# Shaping a nanobody against a Streptomyces ricin-domain protein

The starting design is a 112-residue nanobody set against the strands and loops of a RICIN domain-containing protein from an unclassified Streptomyces.

Target sequence: MSGADVYAYALKNQNTNRCIDDSYGDGLHGVGCNGNAHQKFDFYHQSGDIWALRNQSTGRCIDDSYGDGLHGVGCNGNAHQQWEISYFSDGTSMFRNLSTNRCMDDSYGDGLHAVDCRYNNYQSFYFQ

Starting nanobody: EVQLVESGGGLVQAGGSLRLSCVASGINISKNPMAWYRQPPGNERDWVATILGEYTFYADSVKGRFTVSRDNAKNTLYLQMNSLEPEDTATYYCWDRRNRIWGQGTLVTVSS

Folding the sequences together gives this model.
């Protein structure tokens, strides 16, 4: 995967106010926004409004599969790492996985995970 | 103070063209993810177009007719609107997705 098309955005969940974070110690999870590279993602265009998202600290891509769930793993270009962006009327965005058809979701009860797309603030993110 | 200021709206006949501008002050919008939205009279704001890096995406209703672009040197986002239709009548807003700032809007009225 060569240079990114868009650099260095955090994704902050509208429900929890937490940012998506990836580290080798804690894996991919929601945590207080801190501006560090663990919370910054580079966007690699795939097709349409579909992107791979690579963590600046770990170099891993956000991946969803039924077997492993939502997690960070080596970038491989597969549909498990392809995310379609949808836009809400309030200016926030939802991210749908092309392989699983699940959406990124964060809540205090269940943490950051992928679930059926429900178009609610648990699944809605600001770019930061 | 930080502002996004839209301009270029007005009354236009169906089939005509307009170019909207969104000038940023107090912030630099270079490389920011930006969008255009519109609010038809009496309705909710609808997404129109997004620019993310050098890639652009459009709502189906405007695809092929509208083009979003950016001039980083002028700190300005544009929306070129061609083949305008009465259903394009709305107040048009620019949106800086990174800084979460809306402009104040510019009214476009398309008459038949």

Numbering runs sequentially along each chain, not by an antibody scheme. Every structure and every effect on binding described here is a computational prediction, not an experimental measurement.

The binder's CDR1 places Pro33 against target Tyr9 and Phe127. In CDR2, Leu52, Tyr55 and Phe57 gather around target Trp51, while CDR3 reaches target Gly91, Ser93 and the chain's end. Framework residue Trp47 leans on target Tyr87, and Tyr37 hydrogen-bonds to the backbone of target Phe88.

Each design makes one substitution in the binder and is compared with the best so far, called the reference.

## F57R

What happens with arginine at CDR2 position 57?

The modelled interface deteriorates. Phe57 lies against target Trp51 and the Gly48–Asp49 loop, whereas the arginine design finds no reliable placement. A possible charge pairing with Asp49 apparently cannot replace the ring.

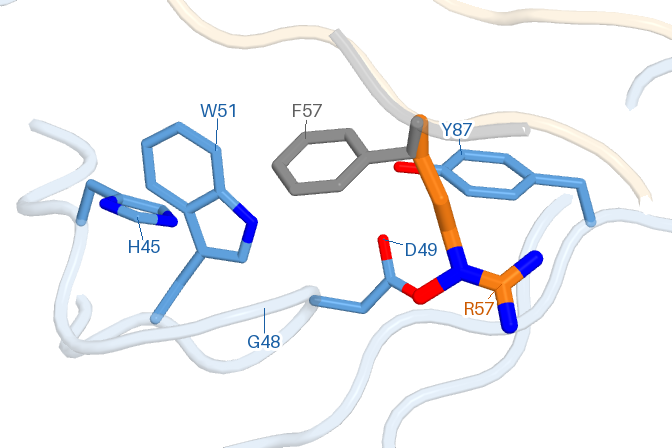
F57R near target Gly48, Asp49 and Trp51, with the old side chain gray, the new one orange and target residues blue. In every panel, a dashed line is a polar contact in that particular model; only those that persist from model to model count as bonds in the text.

## F57D

How does the opposite charge fare there?

With F57D, too, the modelled interface deteriorates, and its arrangement is uncertain. Aspartate removes the ring and could repel target Asp49.

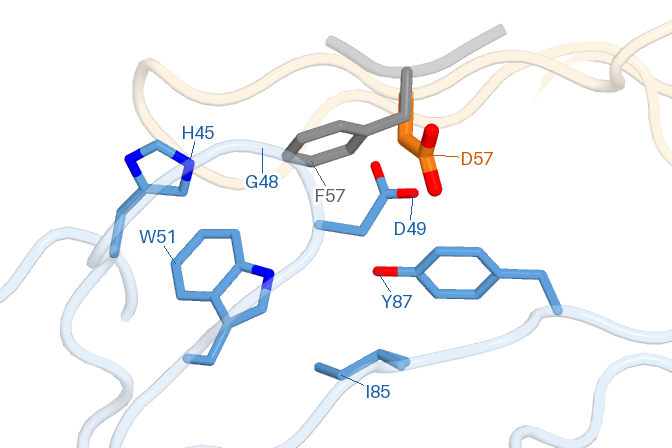
F57D beside target Asp49 and Trp51.

## R100V

What does valine do at CDR3 position 100?

R100V improves the modelled interface and becomes the reference. Arg100 rests on target Tyr126 but sits near the likewise positive target Lys12. Valine keeps the tyrosine contact without the charge, probably relieving repulsion.

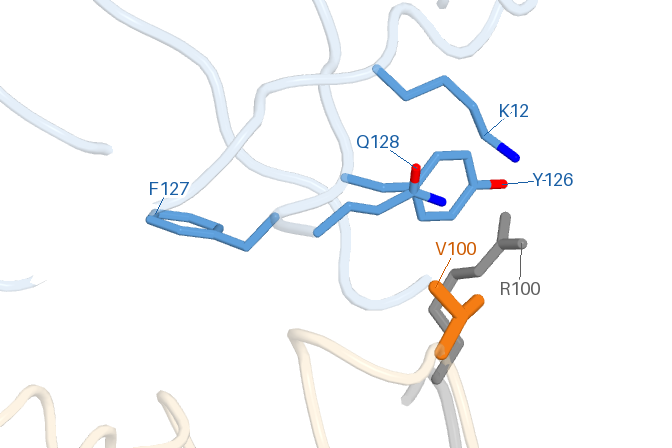
R100V with target Lys12 and Tyr126.

## L52E

Can glutamate stand in for Leu52 in CDR2?

The modelled interface deteriorates sharply. In the reference, leucine nestles against target Tyr9 and Trp51; with glutamate, no dependable arrangement emerges. Burying a charge among these rings is likely costly.

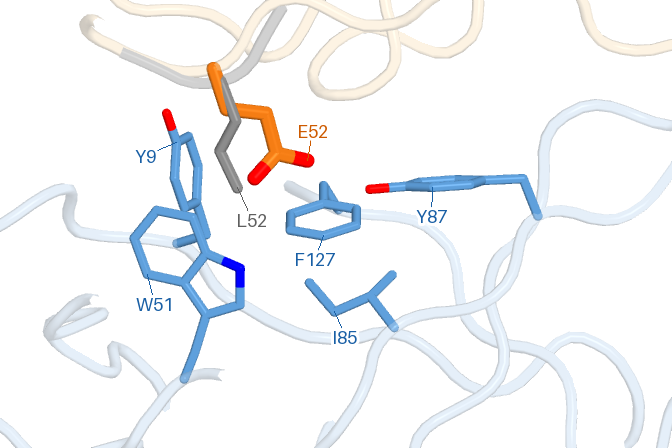
L52E overlaid on the reference pose, near target Tyr9 and Trp51.

## R97K

Are arginine and lysine interchangeable at CDR3 position 97?

R97K makes the modelled interface deteriorate. Both side chains touch target Tyr87 and Phe127 and hydrogen-bond to Ser93 and the Gly91 backbone. The difference may lie elsewhere: binder Leu52 loses target Tyr9, and binder Tyr55 loses a hydrogen bond to target Asp5.

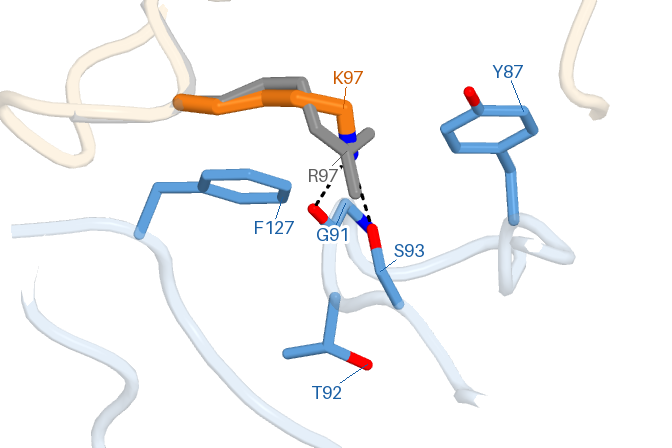
R97K among target Tyr87, Gly91, Ser93 and Phe127.

## G53K

What follows when CDR2's Gly53 becomes lysine?

A large deterioration of the modelled interface follows. Glycine only grazes target Tyr7, yet the lysine design cannot be placed with confidence. There may be no room for a long side chain.

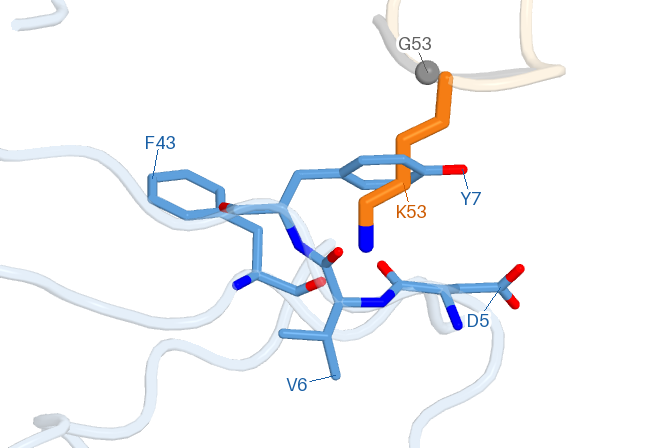
G53K overlaid on the reference pose, near target Asp5 and Tyr7.

## Y55R

How does arginine compare with Tyr55 in CDR2?

Y55R causes the modelled interface to deteriorate greatly, leaving the docking unresolved. Tyrosine lies against target Asp5, His45 and Trp51 and hydrogen-bonds to Asp5, a combination that flexible arginine probably cannot reproduce.

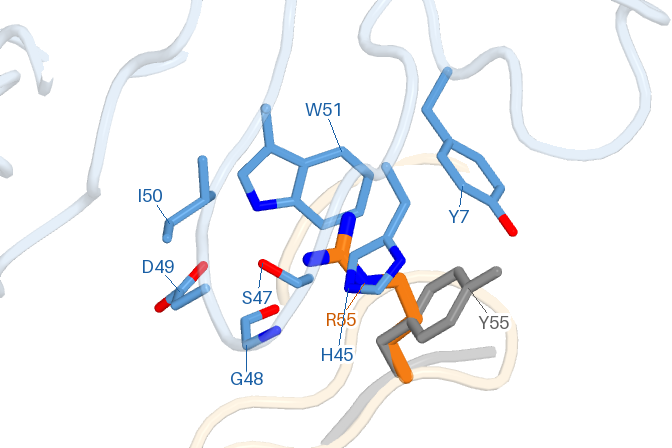
Y55R overlaid on the reference pose, near target His45 and Trp51.

## G53D

What about a shorter, acidic residue at position 53?

Under G53D the modelled interface deteriorates severely. Glycine's light touch on target Tyr7 gives way to an uncertain pose, so lysine's length and positive charge seem not to be the whole problem.

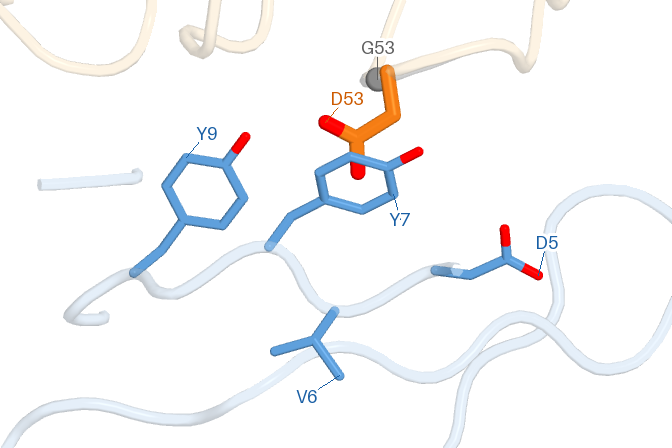
G53D overlaid on the reference pose, near target Asp5, Tyr7 and Tyr9.

## E54M

What does methionine do in place of CDR2's Glu54?

The modelled interface deteriorates steeply, with no trustworthy pose. Glu54 makes a backbone hydrogen bond to target Tyr7 and sits near the negative target Asp5. Removing that repulsion might be expected to help, so the contacts leave this result unexplained.

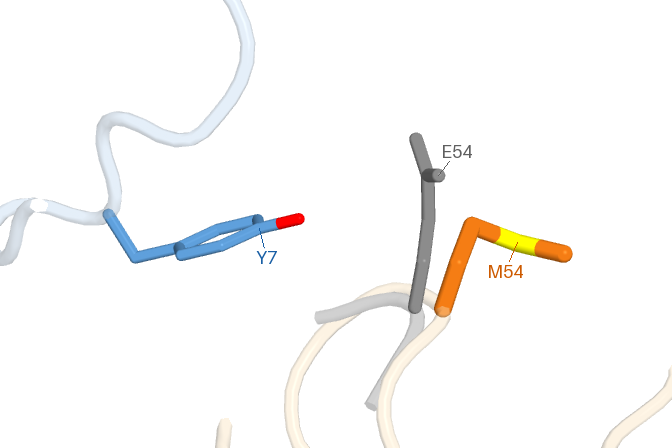
E54M overlaid on the reference pose, beside target Tyr7.

## G53V

How does uncharged valine fare at position 53?

G53V brings a major deterioration in the modelled interface, and the position beside target Tyr7 becomes uncertain. Basic, acidic and nonpolar replacements all lose, suggesting that the loop needs glycine's small size or backbone freedom.

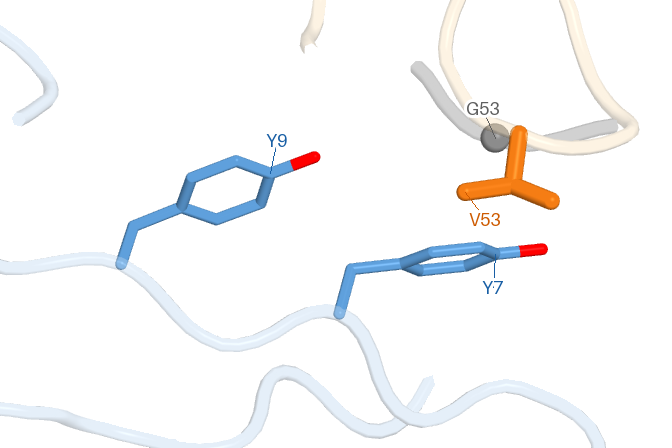
G53V overlaid on the reference pose, near target Tyr7 and Tyr9.

## Y55A

What if Tyr55 is trimmed to alanine?

The modelled interface deteriorates heavily, and no convincing complex forms. A methyl group can neither hydrogen-bond to target Asp5 nor, presumably, cover His45 and Trp51.

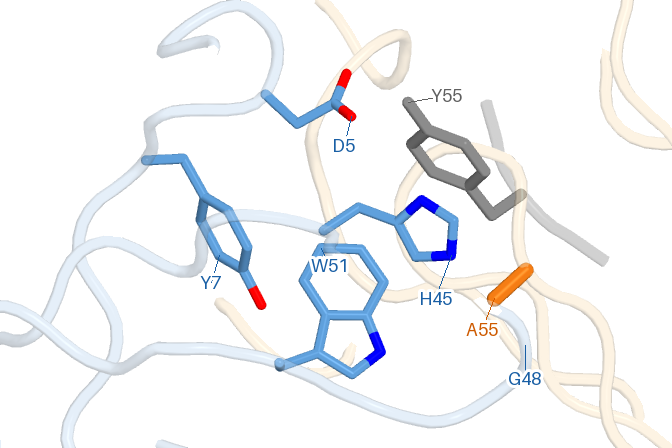
Y55A with target Asp5, His45 and Trp51.

## E54D

Does shortening Glu54 to aspartate matter?

It does: the modelled interface deteriorates. Aspartate keeps the charge but has no consistent target contact, losing the backbone hydrogen bond to target Tyr7. Given the methionine result, glutamate's length and polarity may both help shape the loop.

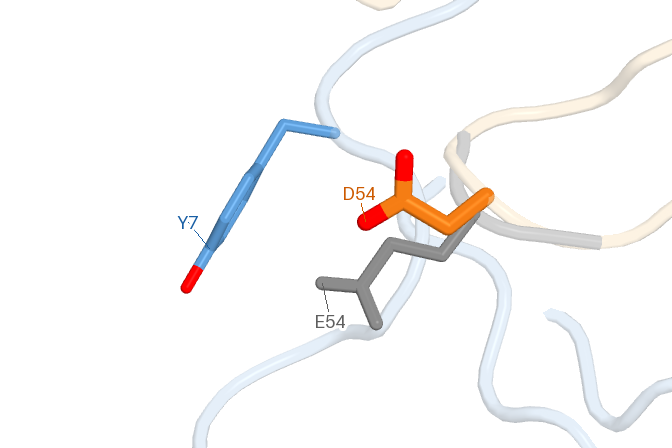
E54D beside target Tyr7.

## F57Y

What does adding a hydroxyl to Phe57 do?

With F57Y, the modelled interface deteriorates drastically and the pose is in doubt. Phenylalanine's seat against target Gly48, Asp49 and Trp51 may be too snug, or too sheltered from water, for an added polar group.

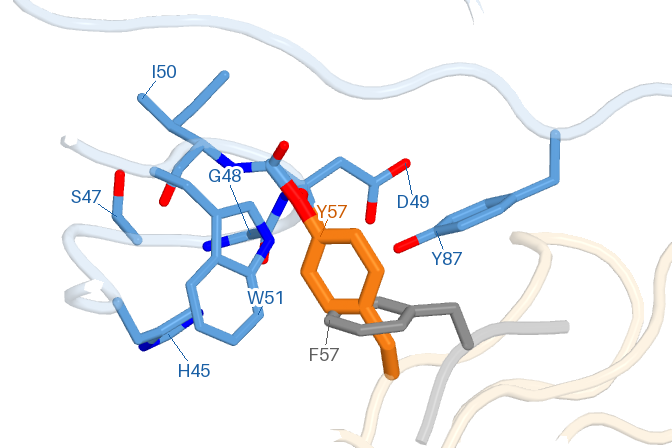
F57Y near target Gly48, Asp49 and Trp51.

## W95N

How does asparagine compare with Trp95 in CDR3?

The modelled interface holds about level, and the reference stays. Tryptophan rests on target Gly91 and hydrogen-bonds to its backbone, while asparagine merely brushes it. That contact seems to contribute little.

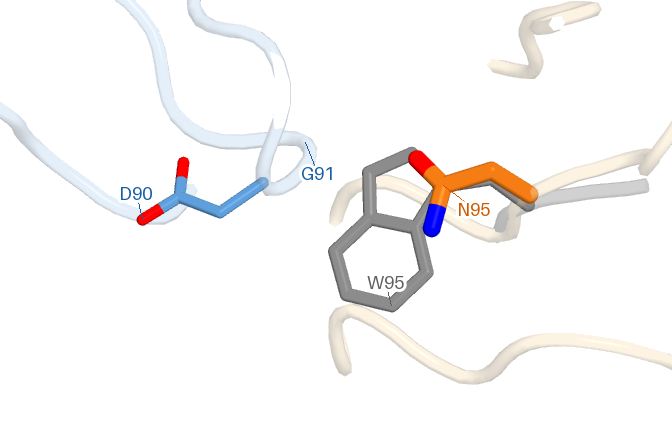
W95N near target Asp90 and Gly91.

## R97Q

What happens with neutral glutamine at position 97?

The modelled interface improves greatly, so R97Q joins R100V in the reference. Glutamine keeps the hydrogen bond to target Ser93 and the contact with Phe127, but gives up Tyr87 and Gly91. Binder Leu52 also gains target Val6. A shorter, uncharged side chain may let the surfaces settle together more comfortably.

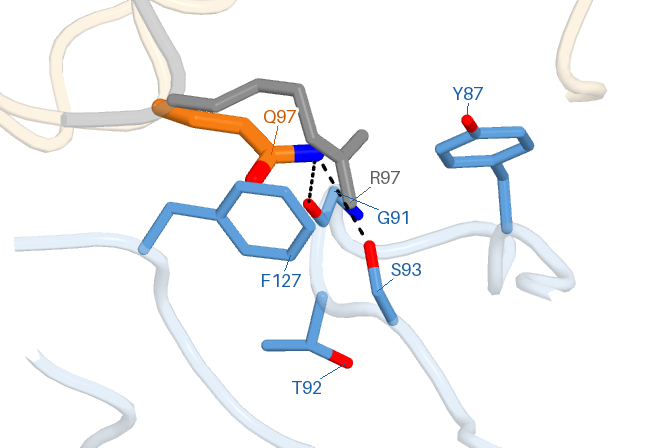
R97Q among target Tyr87, Gly91, Ser93 and Phe127.

## Y55S

Can serine take over from Tyr55?

Y55S makes the modelled interface deteriorate substantially. Serine loses target Asp5 and His45 and scarcely reaches Trp51. Binder Leu52 loses target Val6 and Trp51, and binder Lys31 its hydrogen bond to target Tyr9. New hydrogen bonds, from binder Gly53 to target Tyr9 and binder Gln97 to target Phe127, do not compensate. All the replacements at 55 point to a need for the ring.

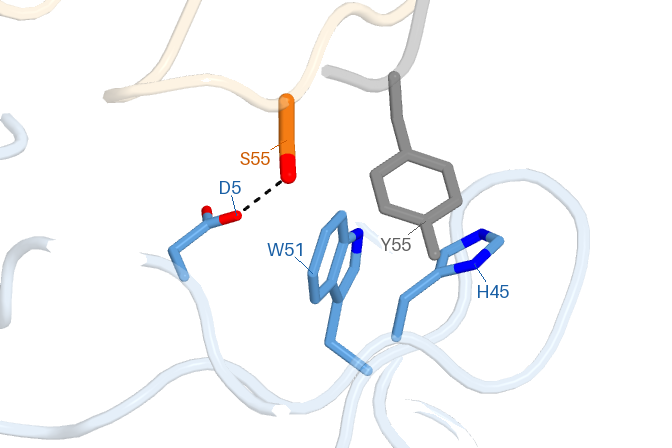
Y55S with target Asp5, His45 and Trp51.

## Q97D

How does aspartate fare at position 97?

The modelled interface deteriorates by a wide margin. Aspartate still touches target Phe127 but trades the Ser93 hydrogen bond for one to the Phe127 backbone. Since glutamine also beats arginine and lysine, this site seems to disfavor either charge.

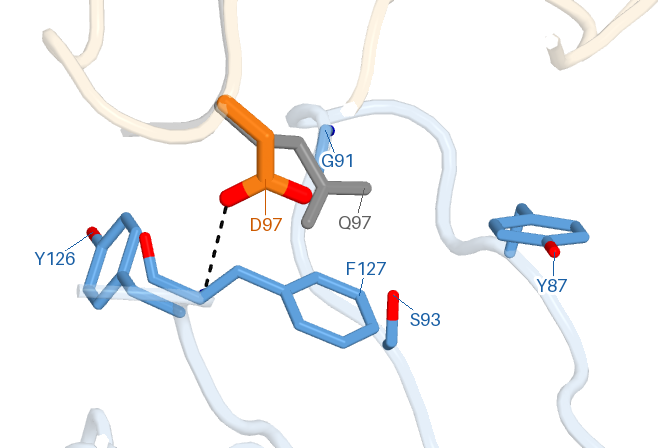
Q97D near target Ser93 and Phe127.

## V100I

What does enlarging Val100 to isoleucine change?

V100I leaves the modelled interface essentially unchanged, and valine stays. Both rest on target Tyr126, so the extra carbon apparently adds little.

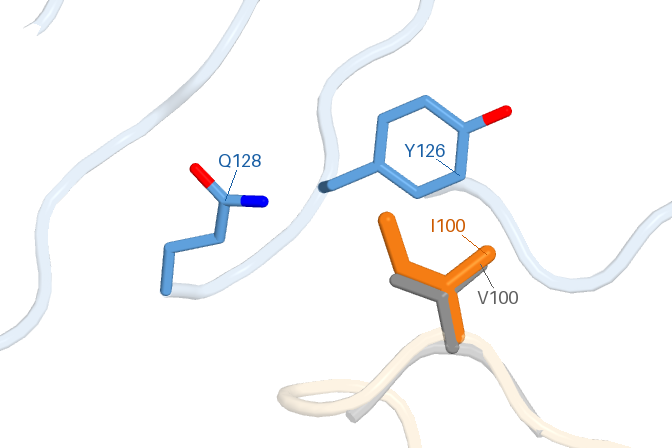
V100I near target Tyr126 and Gln128.

## P33I

What happens when CDR1's Pro33 becomes isoleucine?

The modelled interface improves, and P33I enters the reference. Isoleucine keeps proline's contacts with target Tyr9 and Phe127, adds Val6 and Phe43, and makes a backbone hydrogen bond to Tyr9. It probably fills this nonpolar patch better, and unlike proline it has a backbone NH to donate.

Other contacts shift too. Binder Arg98 gains hydrogen bonds to the backbones of target Tyr7 and Phe127, while binder Lys31 loses its bond to target Tyr9. Binder Leu52 exchanges target Val6 and Phe127 for Phe43.

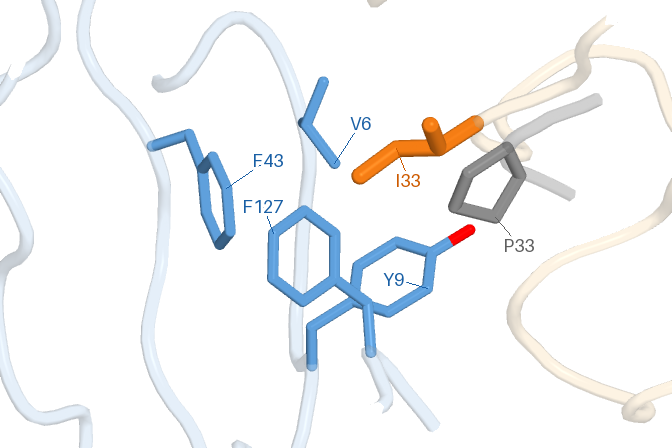
P33I among target Val6, Tyr9, Phe43 and Phe127.

## The resulting design

The best design carries P33I, R97Q and R100V. Its modelled interface is confidently placed and greatly improved over the start.

Final nanobody: EVQLVESGGGLVQAGGSLRLSCVASGINISKNIMAWYRQPPGNERDWVATILGEYTFYADSVKGRFTVSRDNAKNTLYLQMNSLEPEDTATYYCWDQRNVIWGQGTLVTVSS

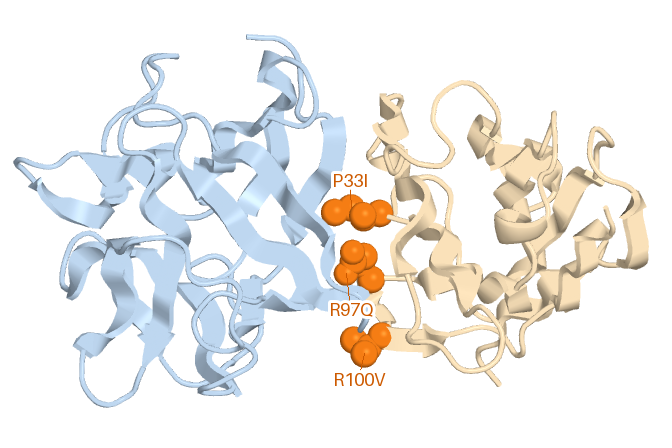
The whole final complex, with the target pale blue, the binder pale orange and the substituted side chains as orange spheres.

## What this target wants from a binder

The predictions favor nonpolar and aromatic side chains against the target's exposed rings. Binder Ile33 covers target Val6, Tyr9, Phe43 and Phe127, while binder Leu52, Tyr55 and Phe57 surround target Trp51. Charges at 52, 55 or 57, small residues at 55 and even an added hydroxyl at 57 are all disfavored. Binder Gly53 and Glu54 are best kept, despite their sparse contacts.

In CDR3, the models prefer neutral glutamine at 97, against target Phe127, and valine or isoleucine at 100, avoiding a positive charge near target Lys12. Position 95 tolerates asparagine. Binder Arg98 and the framework contacts around target Tyr87 and Phe88 also contribute to the predicted interface, though no substitution tests their importance.